The target is a bacterial Knr4/Smi1-like domain-containing protein, and its binding site poses a problem of charge. Aspartates and glutamates (Asp96, Asp111, Glu113, Asp118, Asp132, Asp135, Glu141) are scattered among small or greasy residues such as Pro60, Ala61, Ala93, Leu121 and Leu136. A binder must answer the negative charge while still fitting closely against the uncharged surface between.

Target sequence: MIAEELKVVVDKLNGQGKMSFLEAATEEQISQFEESNKIKLPEKYKEWLRYSDGGEFFLPAGIQLYGVAHKPLIDIEDDDMPDDDYIVIGALASGDPVLCEKVGEKIAIFDNETGSIDDELVYDDFFALLNDLYDLLGIGE

The starting design is an 89-residue minibinder, and it serves as the first reference.

Starting design: SRPEYLRVLSLKTGKLYRVGAAYEEDGELRYRISSRPKELSKEEVEERLRRRERVSEEEHKEHIEAIKRNDAKKLGPEALENVFIYAVN

Predicted starting complex, target first:
Amino acid sequence: MIAEELKVVVDKLNGQGKMSFLEAATEEQISQFEESNKIKLPEKYKEWLRYSDGGEFFLPAGIQLYGVAHKPLIDIEDDDMPDDDYIVIGALASGDPVLCEKVGEKIAIFDNETGSIDDELVYDDFFALLNDLYDLLGIGE
Amino acid sequence: SRPEYLRVLSLKTGKLYRVGAAYEEDGELRYRISSRPKELSKEEVEERLRRRERVSEEEHKEHIEAIKRNDAKKLGPEALENVFIYAVN
């Protein structure tokens, strides 16, 4: 069973375009990822993982989200250099990474050209990102 | 086909657009403006013009036509009249 807030957002997104969900991550898979990498994922992002362990959404302008147990996987060691407070959890079709806070709930979009977070694309939590996804990706208009 | 990541900068408005990965449909290469624009200062525009290399004339024409087919409303007609298109890798 998914959180009511997430259910509302997912239903909205399904009405707006193509969603390619993956198998849900189990509690054990999420915990193993957190323990192995010595991190704590944002709580709303984990609610998402319990619904879908990554996925591809809104092709062709789309977004690819990575998984803790289903490929493509989050790779903590590969992601990086620019900001120790975030990890990479996906990418926009433009190639720009989607980041989540190691401590806290914030989600941000990184700009590969400037090598910095786009300060106009910072979200309070993962559900806020999903709620803005239609506009962020330019799908609706 | 293999997409390169592109940026489309309107020299008229200073708005910088991300372009989504190219894909093929009906034998045509298609691109999409993939996000809200970032508004650049004059200094940021000049820095791009200095540091970045414009795509070839032929590529420029191809990209403009693809944007017109898919996303002209997002840029507006003035933006398309004077754009600087370059790759980011």

All structures and outcomes here are computed, not measured, so real experiments could disagree. Each candidate alters the current reference. One that ranks better becomes the new reference with all its changes; otherwise the reference stands.

### R36K + K38M + R51Y

What happens when two loop positions and one on helix 1 change together? The candidate ranks worse, and the reference stands. In the reference, the binder's Arg36 forms a salt bridge with target Asp132, and Lys38 forms one with Asp111; Arg51 has no steady contact. The candidate has no reliable modelled placement. Methionine cannot replace lysine's charge, which may contribute, but the three changes are not separated.

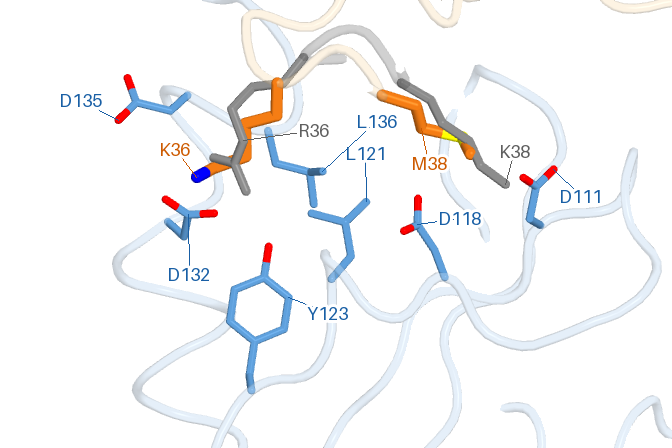
Close-up of R36K and K38M, with the old side chains gray, the new ones orange and target residues including Asp111, Asp132 and Asp135 blue. Dashes in these pictures mark polar contacts in a single prediction; the discussion ignores those that don't recur across predictions.

### R18T + A21W + R48N

Can smaller polar side chains stand in for two arginines while a tryptophan enters a nearby loop? Predicted binding is far weaker. Arg18, on strand 2, packs against target Ser94 and Asp96 and pairs with Asp96 and Asp118; Arg48, on helix 1, pairs with Glu113. Ala21 bonds to Ala93 backbone to backbone. Threonine and asparagine carry no charge, so the loss of two positive groups is a likely factor. The reference is unchanged.

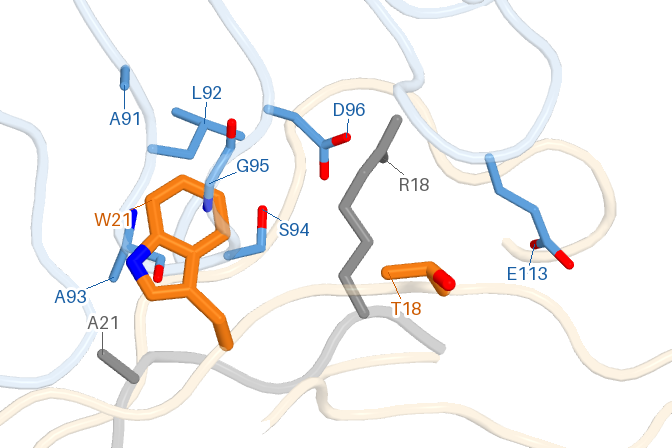
R18T and A21W laid onto the earlier design's pose, near target Ala93, Ser94 and Asp96.

### R7Q + Y86H + V88I

Do near-neighbors in size or shape suffice at the binder's Arg7, Tyr86 and Val88? By the score this candidate is far inferior, and the reference remains. Arg7, on strand 1, reaches target Asp96, Asp111 and Glu113 through salt bridges. Tyr86, on strand 5, hydrogen-bonds to Glu113 and packs against it, while Val88 sits on Asn112 and Glu113. Glutamine is polar but neutral, which probably leaves the acids less well answered.

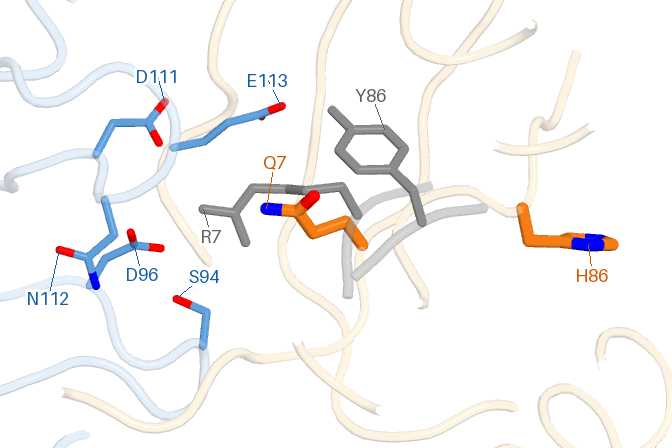
R7Q and Y86H laid onto the earlier design's pose, with target Asp96, Asp111 and Glu113 among the residues drawn.

### S34E + R36E + R48H

What if acidic side chains enter the loop at 34 and 36, and histidine replaces Arg48? The candidate ranks far worse and is not carried forward. Ser34 lies only lightly against target Ala61, Ser94, Leu136 and Leu137; Arg36 pairs with Asp132, and Arg48 with Glu113. Glutamate at 36 would set negative against negative, a plausible source of repulsion.

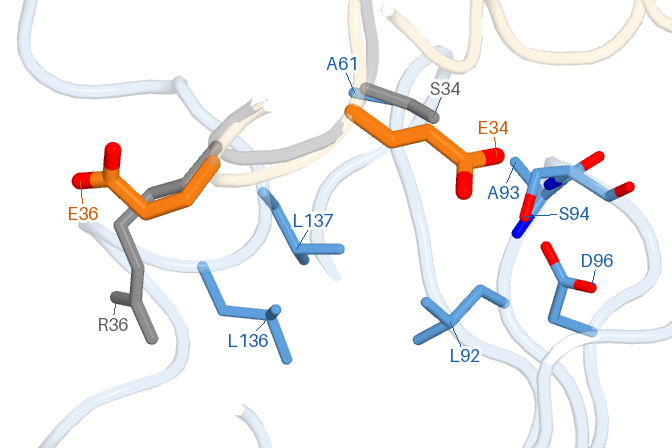
S34E and R36E laid onto the earlier design's pose, near target Ala61, Ser94 and Leu136.

### Y5I + R18Y + R51F

Could more hydrophobic surface help at these three positions? Predicted binding drops sharply, so the reference holds. Tyr5, in a loop, rests on target Ser94 and Gly95. Arg18 supplies the pairing with Asp96 and Asp118, and Arg51 has no steady partner. Tyrosine at 18 is large and polar but uncharged, so it presumably cannot replace that pairing.

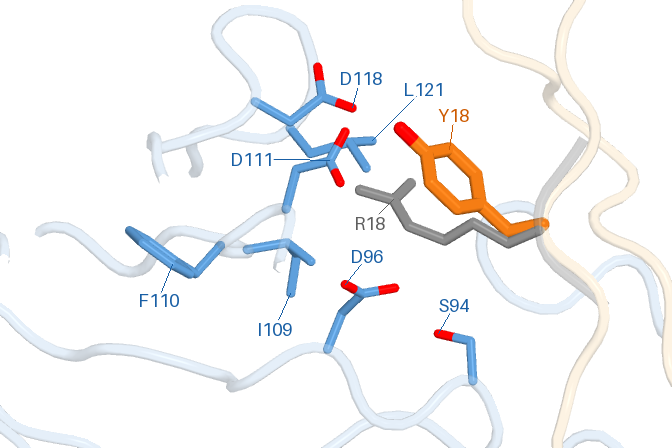
R18Y laid onto the earlier design's pose, with target Asp96, Phe110 and Asp118 among the residues drawn.

### Y23F + R32D + I33Y

What follows from removing a hydroxyl at 23, reversing the charge at 32 and adding one at 33? The result is far inferior by the score, and the reference stays. Tyr23, on strand 3, packs against target Pro60; Arg32 only grazes Pro60 and Ala61, and Ile33 touches nothing steadily. These modest contacts do not explain so large a fall.

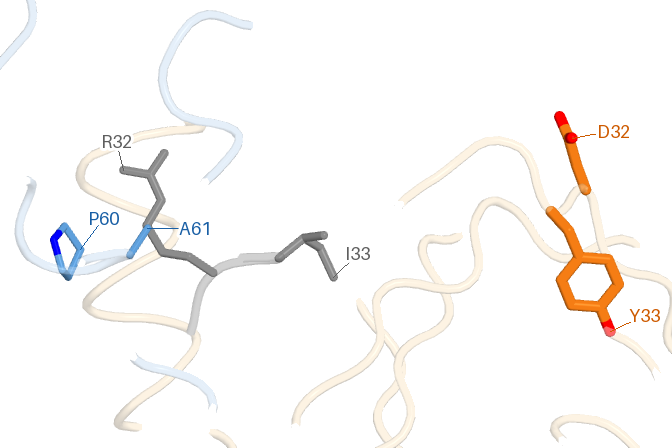
R32D and I33Y laid onto the earlier design's pose, beside target Pro60 and Ala61.

### R36L + R48V + Y86H

Can aliphatic side chains replace Arg36 and Arg48 while histidine takes the place of Tyr86? This candidate ranks far worse; nothing is carried forward. The reference uses Arg36 against target Asp132, and both Arg48 and Tyr86 against Glu113. Leucine and valine are neutral and cannot form salt bridges, which likely costs the design, though the share due to each change is unknown.

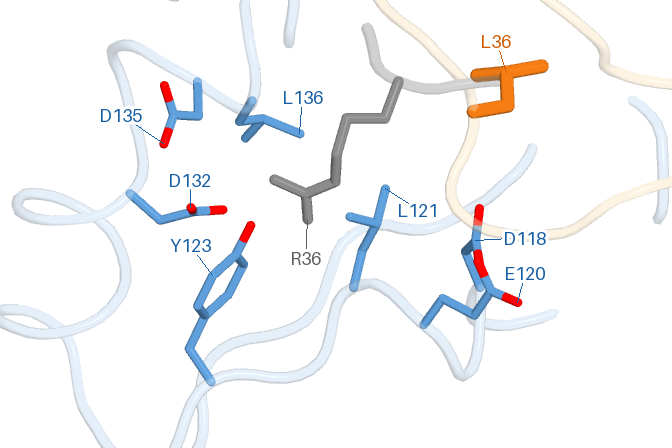
R36L laid onto the earlier design's pose, with target Leu121, Asp132 and Leu136 among the residues drawn.

### R7A + D26G + S34D

How does the interface respond to a truncated Arg7, a glycine at 26 and an aspartate at 34? Predicted binding is much weaker, and the reference is kept. Arg7 holds salt bridges to target Asp96, Asp111 and Glu113, whereas Asp26 has no steady contact and Ser34 makes only light ones. Alanine removes both the reach and the charge of Arg7, a probable part of the loss.

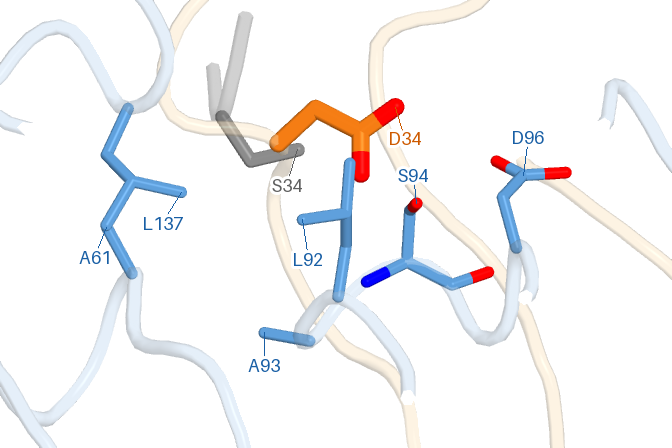
S34D laid onto the earlier design's pose, near target Ala61, Ser94 and Leu137.

### R7A + I33F + R52A

Does an added aromatic ring at 33 make up for two arginines cut back to alanine? By the score the candidate is far inferior, so the reference stands. Arg7 pairs with three target acids, and Arg52, on helix 1, packs against and pairs with Glu113. Ile33 has no steady contact to build on. Two lost positive charges offer a reasonable, unproven explanation.

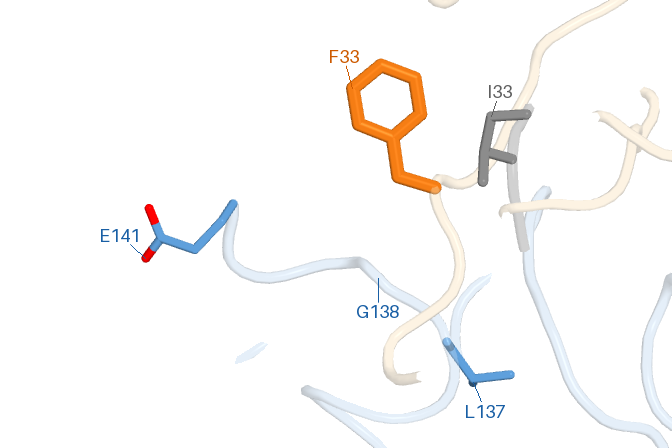
I33F laid onto the earlier design's pose, near target Leu137, Gly138 and Glu141.

### V19E + S35G + R51L

What do changes at three lightly engaged positions do? The candidate ranks far worse, and the reference does not move. Val19 brushes target Ser94, Ser35 brushes Leu136 and Leu137, and Arg51 has no steady contact. The change at 19 adds a negative charge to a binder facing an acidic site, which may hurt, but the contacts alone do not account for the size of the drop.

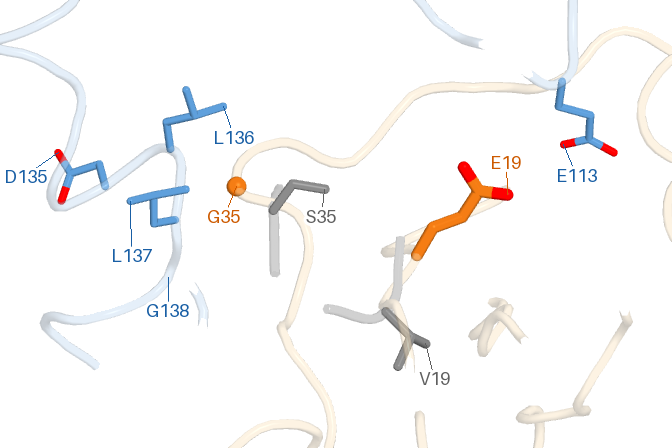
V19E and S35G laid onto the earlier design's pose, with target Glu113, Asp135 and Leu136 among the residues drawn.

### L16S + R48F + Y86S

Can the binder's surroundings of target Glu113 be rebuilt with a phenylalanine and two serines? Predicted binding is far weaker; the reference survives. Arg48 and Tyr86 both engage Glu113, the first by a salt bridge and the second by a hydrogen bond, while Leu16 lies nearby with little contact. Phenylalanine has no charge to offer that glutamate, a likely weakness.

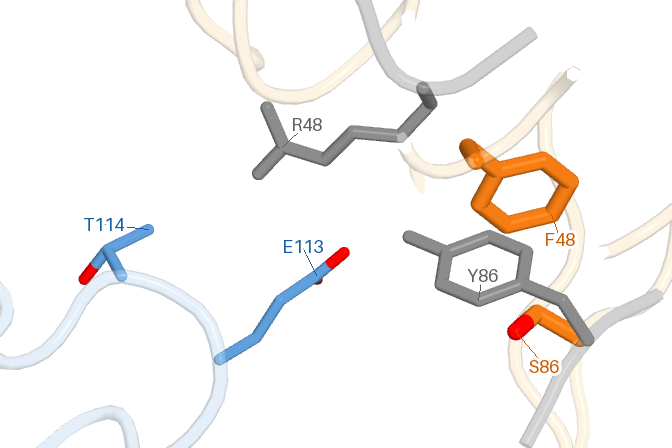
R48F and Y86S laid onto the earlier design's pose, beside target Glu113 and Thr114.

### R18V + R36K + Y86R

What if one arginine goes, one becomes lysine and a new one appears at 86? This ranks far worse, leaving the reference in place. Arg18 pairs with target Asp96 and Asp118, Arg36 with Asp132, and Tyr86 bonds to Glu113. Valine leaves Arg18's acidic partners without its charge, which may outweigh the positive charge gained at 86.

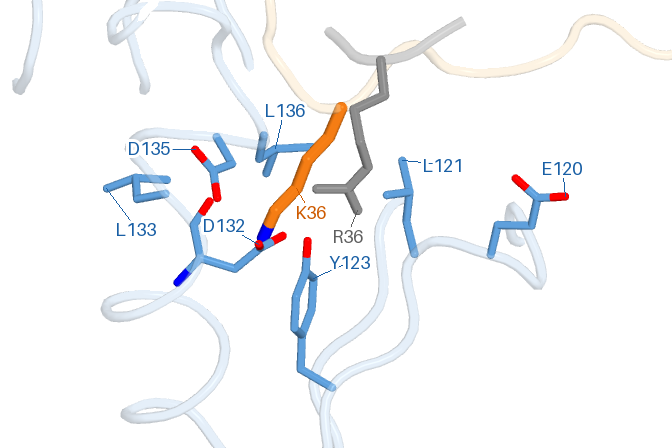
R36K laid onto the earlier design's pose, with target Leu121, Asp132 and Asp135 among the residues drawn.

### S34A + R36P + K38M

Can this loop do without its polar and charged side chains? The candidate is far inferior by the score, and the reference is retained. Ser34 makes slight contacts, while Arg36 and Lys38 pair with target Asp132 and Asp111. Alanine, proline and methionine are all uncharged, so both salt bridges must go; proline's rigidity could also disturb the loop.

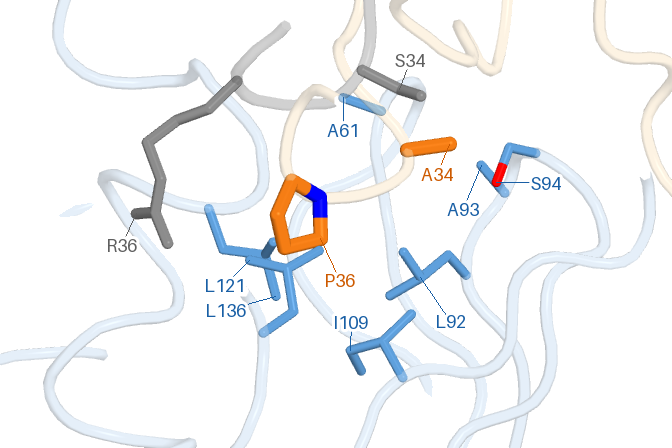
S34A and R36P laid onto the earlier design's pose, with target Ala61, Leu121 and Leu136 among the residues drawn.

### R18G + G20S + R51K

What does glycine do at 18, alongside a serine at 20 and a lysine at 51? Predicted binding falls steeply, and the reference carries on. Arg18 pairs with target Asp96 and Asp118; Gly20 lies close to Ala93 and Ser94 without firm contact, and Arg51 has no steady one. Glycine has no side chain with which to reach those aspartates, the likeliest problem here.

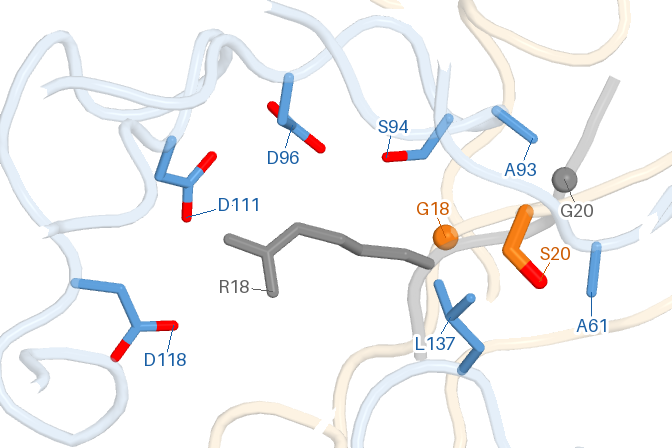
R18G and G20S laid onto the earlier design's pose, near target Ser94, Asp96 and Asp118.

### S1G + S35G + A87P

What happens with glycines at 1 and 35 and a proline at 87? The candidate ranks better, and all three changes enter the new reference. Ser35 had only grazed target Leu136 and Leu137; Gly35 now forms a backbone-to-backbone hydrogen bond with Asp135. Ser34 gains a side-chain bond to the backbone of Leu136, and Arg36 packs on Leu121. Positions 1 and 87 have no steady contact before or after. Glycine's flexibility may let the loop sit closer, though the three changes are not isolated.

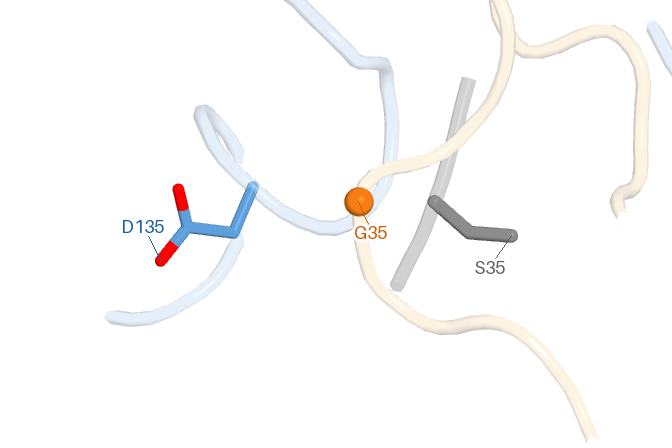
S35G, with the old binder laid onto the new pose, beside target Asp135.

### S10N + S56D + I64V

Can changes at three positions without steady target contacts matter? Predicted binding is stronger, so N10, D56 and V64 join the reference. None of them gains a steady contact. Elsewhere, Arg7 now packs on target Glu113 and Lys74 on Glu141, and Gly35's backbone bond shifts from Asp135 to Leu136. Ser34's bond to Leu136 and Arg52's packing on Glu113 disappear. The contacts show a rearrangement, not its cause.

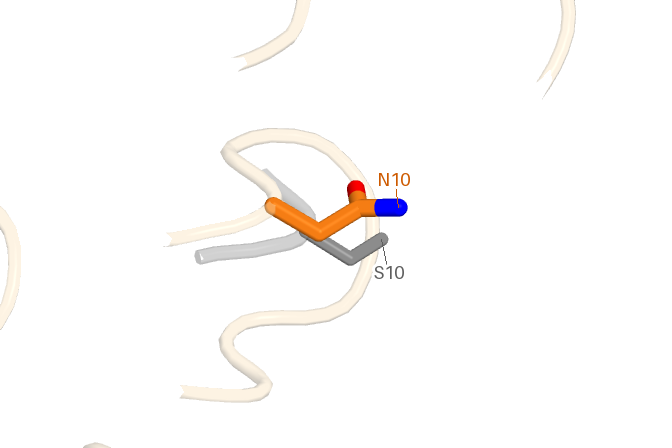
Close-up of S10N, where no target residue is close enough to be drawn.

### R7L + R18M + N89A

Can greasy side chains of fair length replace Arg7 and Arg18? The candidate ranks far worse, and the reference is untouched. Arg7 pairs with target Asp96 and Asp111; Arg18 pairs with Asp96 and Asp118 and also bonds to the backbone of Phe110. Asn89 has only a slight contact with Asn112. Leucine and methionine have bulk but no charge, so the aspartates probably lose their partners.

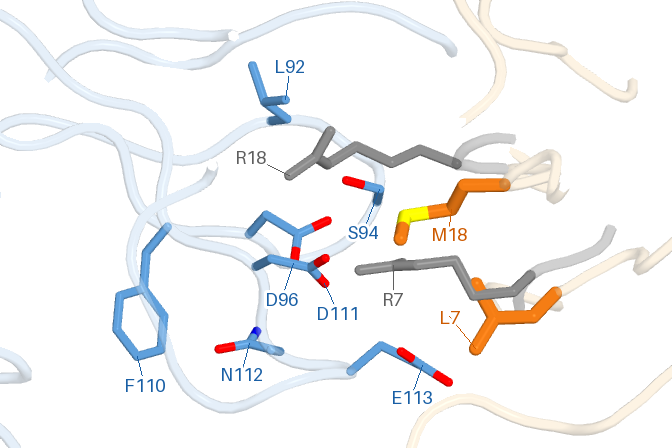
R7L and R18M laid onto the earlier design's pose, with target Asp96, Phe110 and Asp111 among the residues drawn.

### R7H + V19N + R36N

Will polar substitutes serve at 7, 19 and 36? By the score this is far inferior, and the reference stands. Arg7 engages target Asp96, Asp111 and Glu113. Arg36 now pairs with both Asp132 and Asp135 while packing on Leu121 and Leu136; Val19 lies lightly by Ala93 and Ser94. Asparagine is shorter than arginine and neutral, so it likely cannot do both of Arg36's jobs.

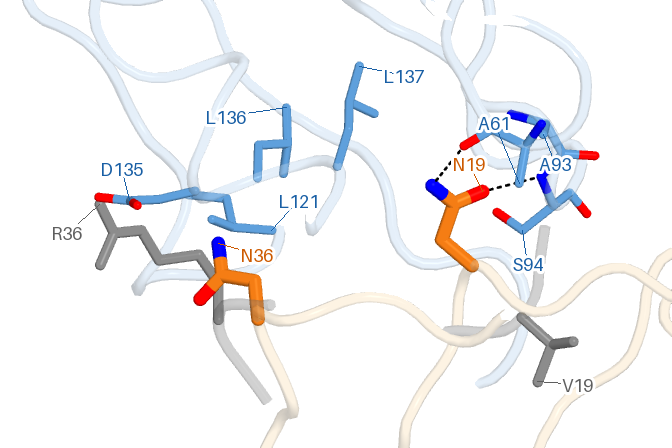
Close-up of V19N and R36N, with target Ser94, Leu121 and Asp135 among the residues drawn.

### What this target wants from a binder

The overall best is the reference carrying S1G + S35G + A87P and S10N + S56D + I64V. It ranks far better than the starting design.

Final design: GRPEYLRVLNLKTGKLYRVGAAYEEDGELRYRISGRPKELSKEEVEERLRRRERVDEEEHKEHVEAIKRNDAKKLGPEALENVFIYPVN

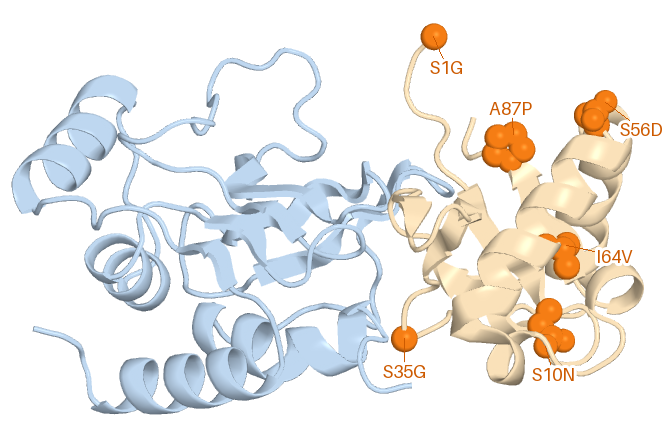
The whole final complex, with the target pale blue, the binder pale orange and the side chains that differ from the start shown as orange spheres.

The predictions favor a binder that meets the acidic surface with well-placed positive charge. Arg7 and Arg18 cover target Asp96, Asp111 and Asp118; Arg48 and Arg51 pair with Glu113; Arg36 serves Asp132 and Asp135; Lys38 and Lys74 answer Asp111 and Glu141. Every candidate that replaces Arg7, Arg18, Arg36 or Arg48 ranks worse, usually by a wide margin. Even lysine at 36 appears only in losing candidates, so charge alone may not be enough there, but its companions leave that open.

Between the charges, the modelled interface uses tyrosines: Tyr5 on Ser94 and Gly95, Tyr23 on Pro60, and Tyr86 on Glu113. Histidine, serine and arginine at 86 all occur in losing candidates. At 35, glycine makes a backbone bond in the final design, yet S35G also appears in a losing combination, so its value may depend on what accompanies it.

The safest course is to keep the arginines, avoid adding acids at 34 or 36, and avoid trading charge for grease. Because changes were always made in threes, these lessons describe patterns, not the proven effect of any single residue.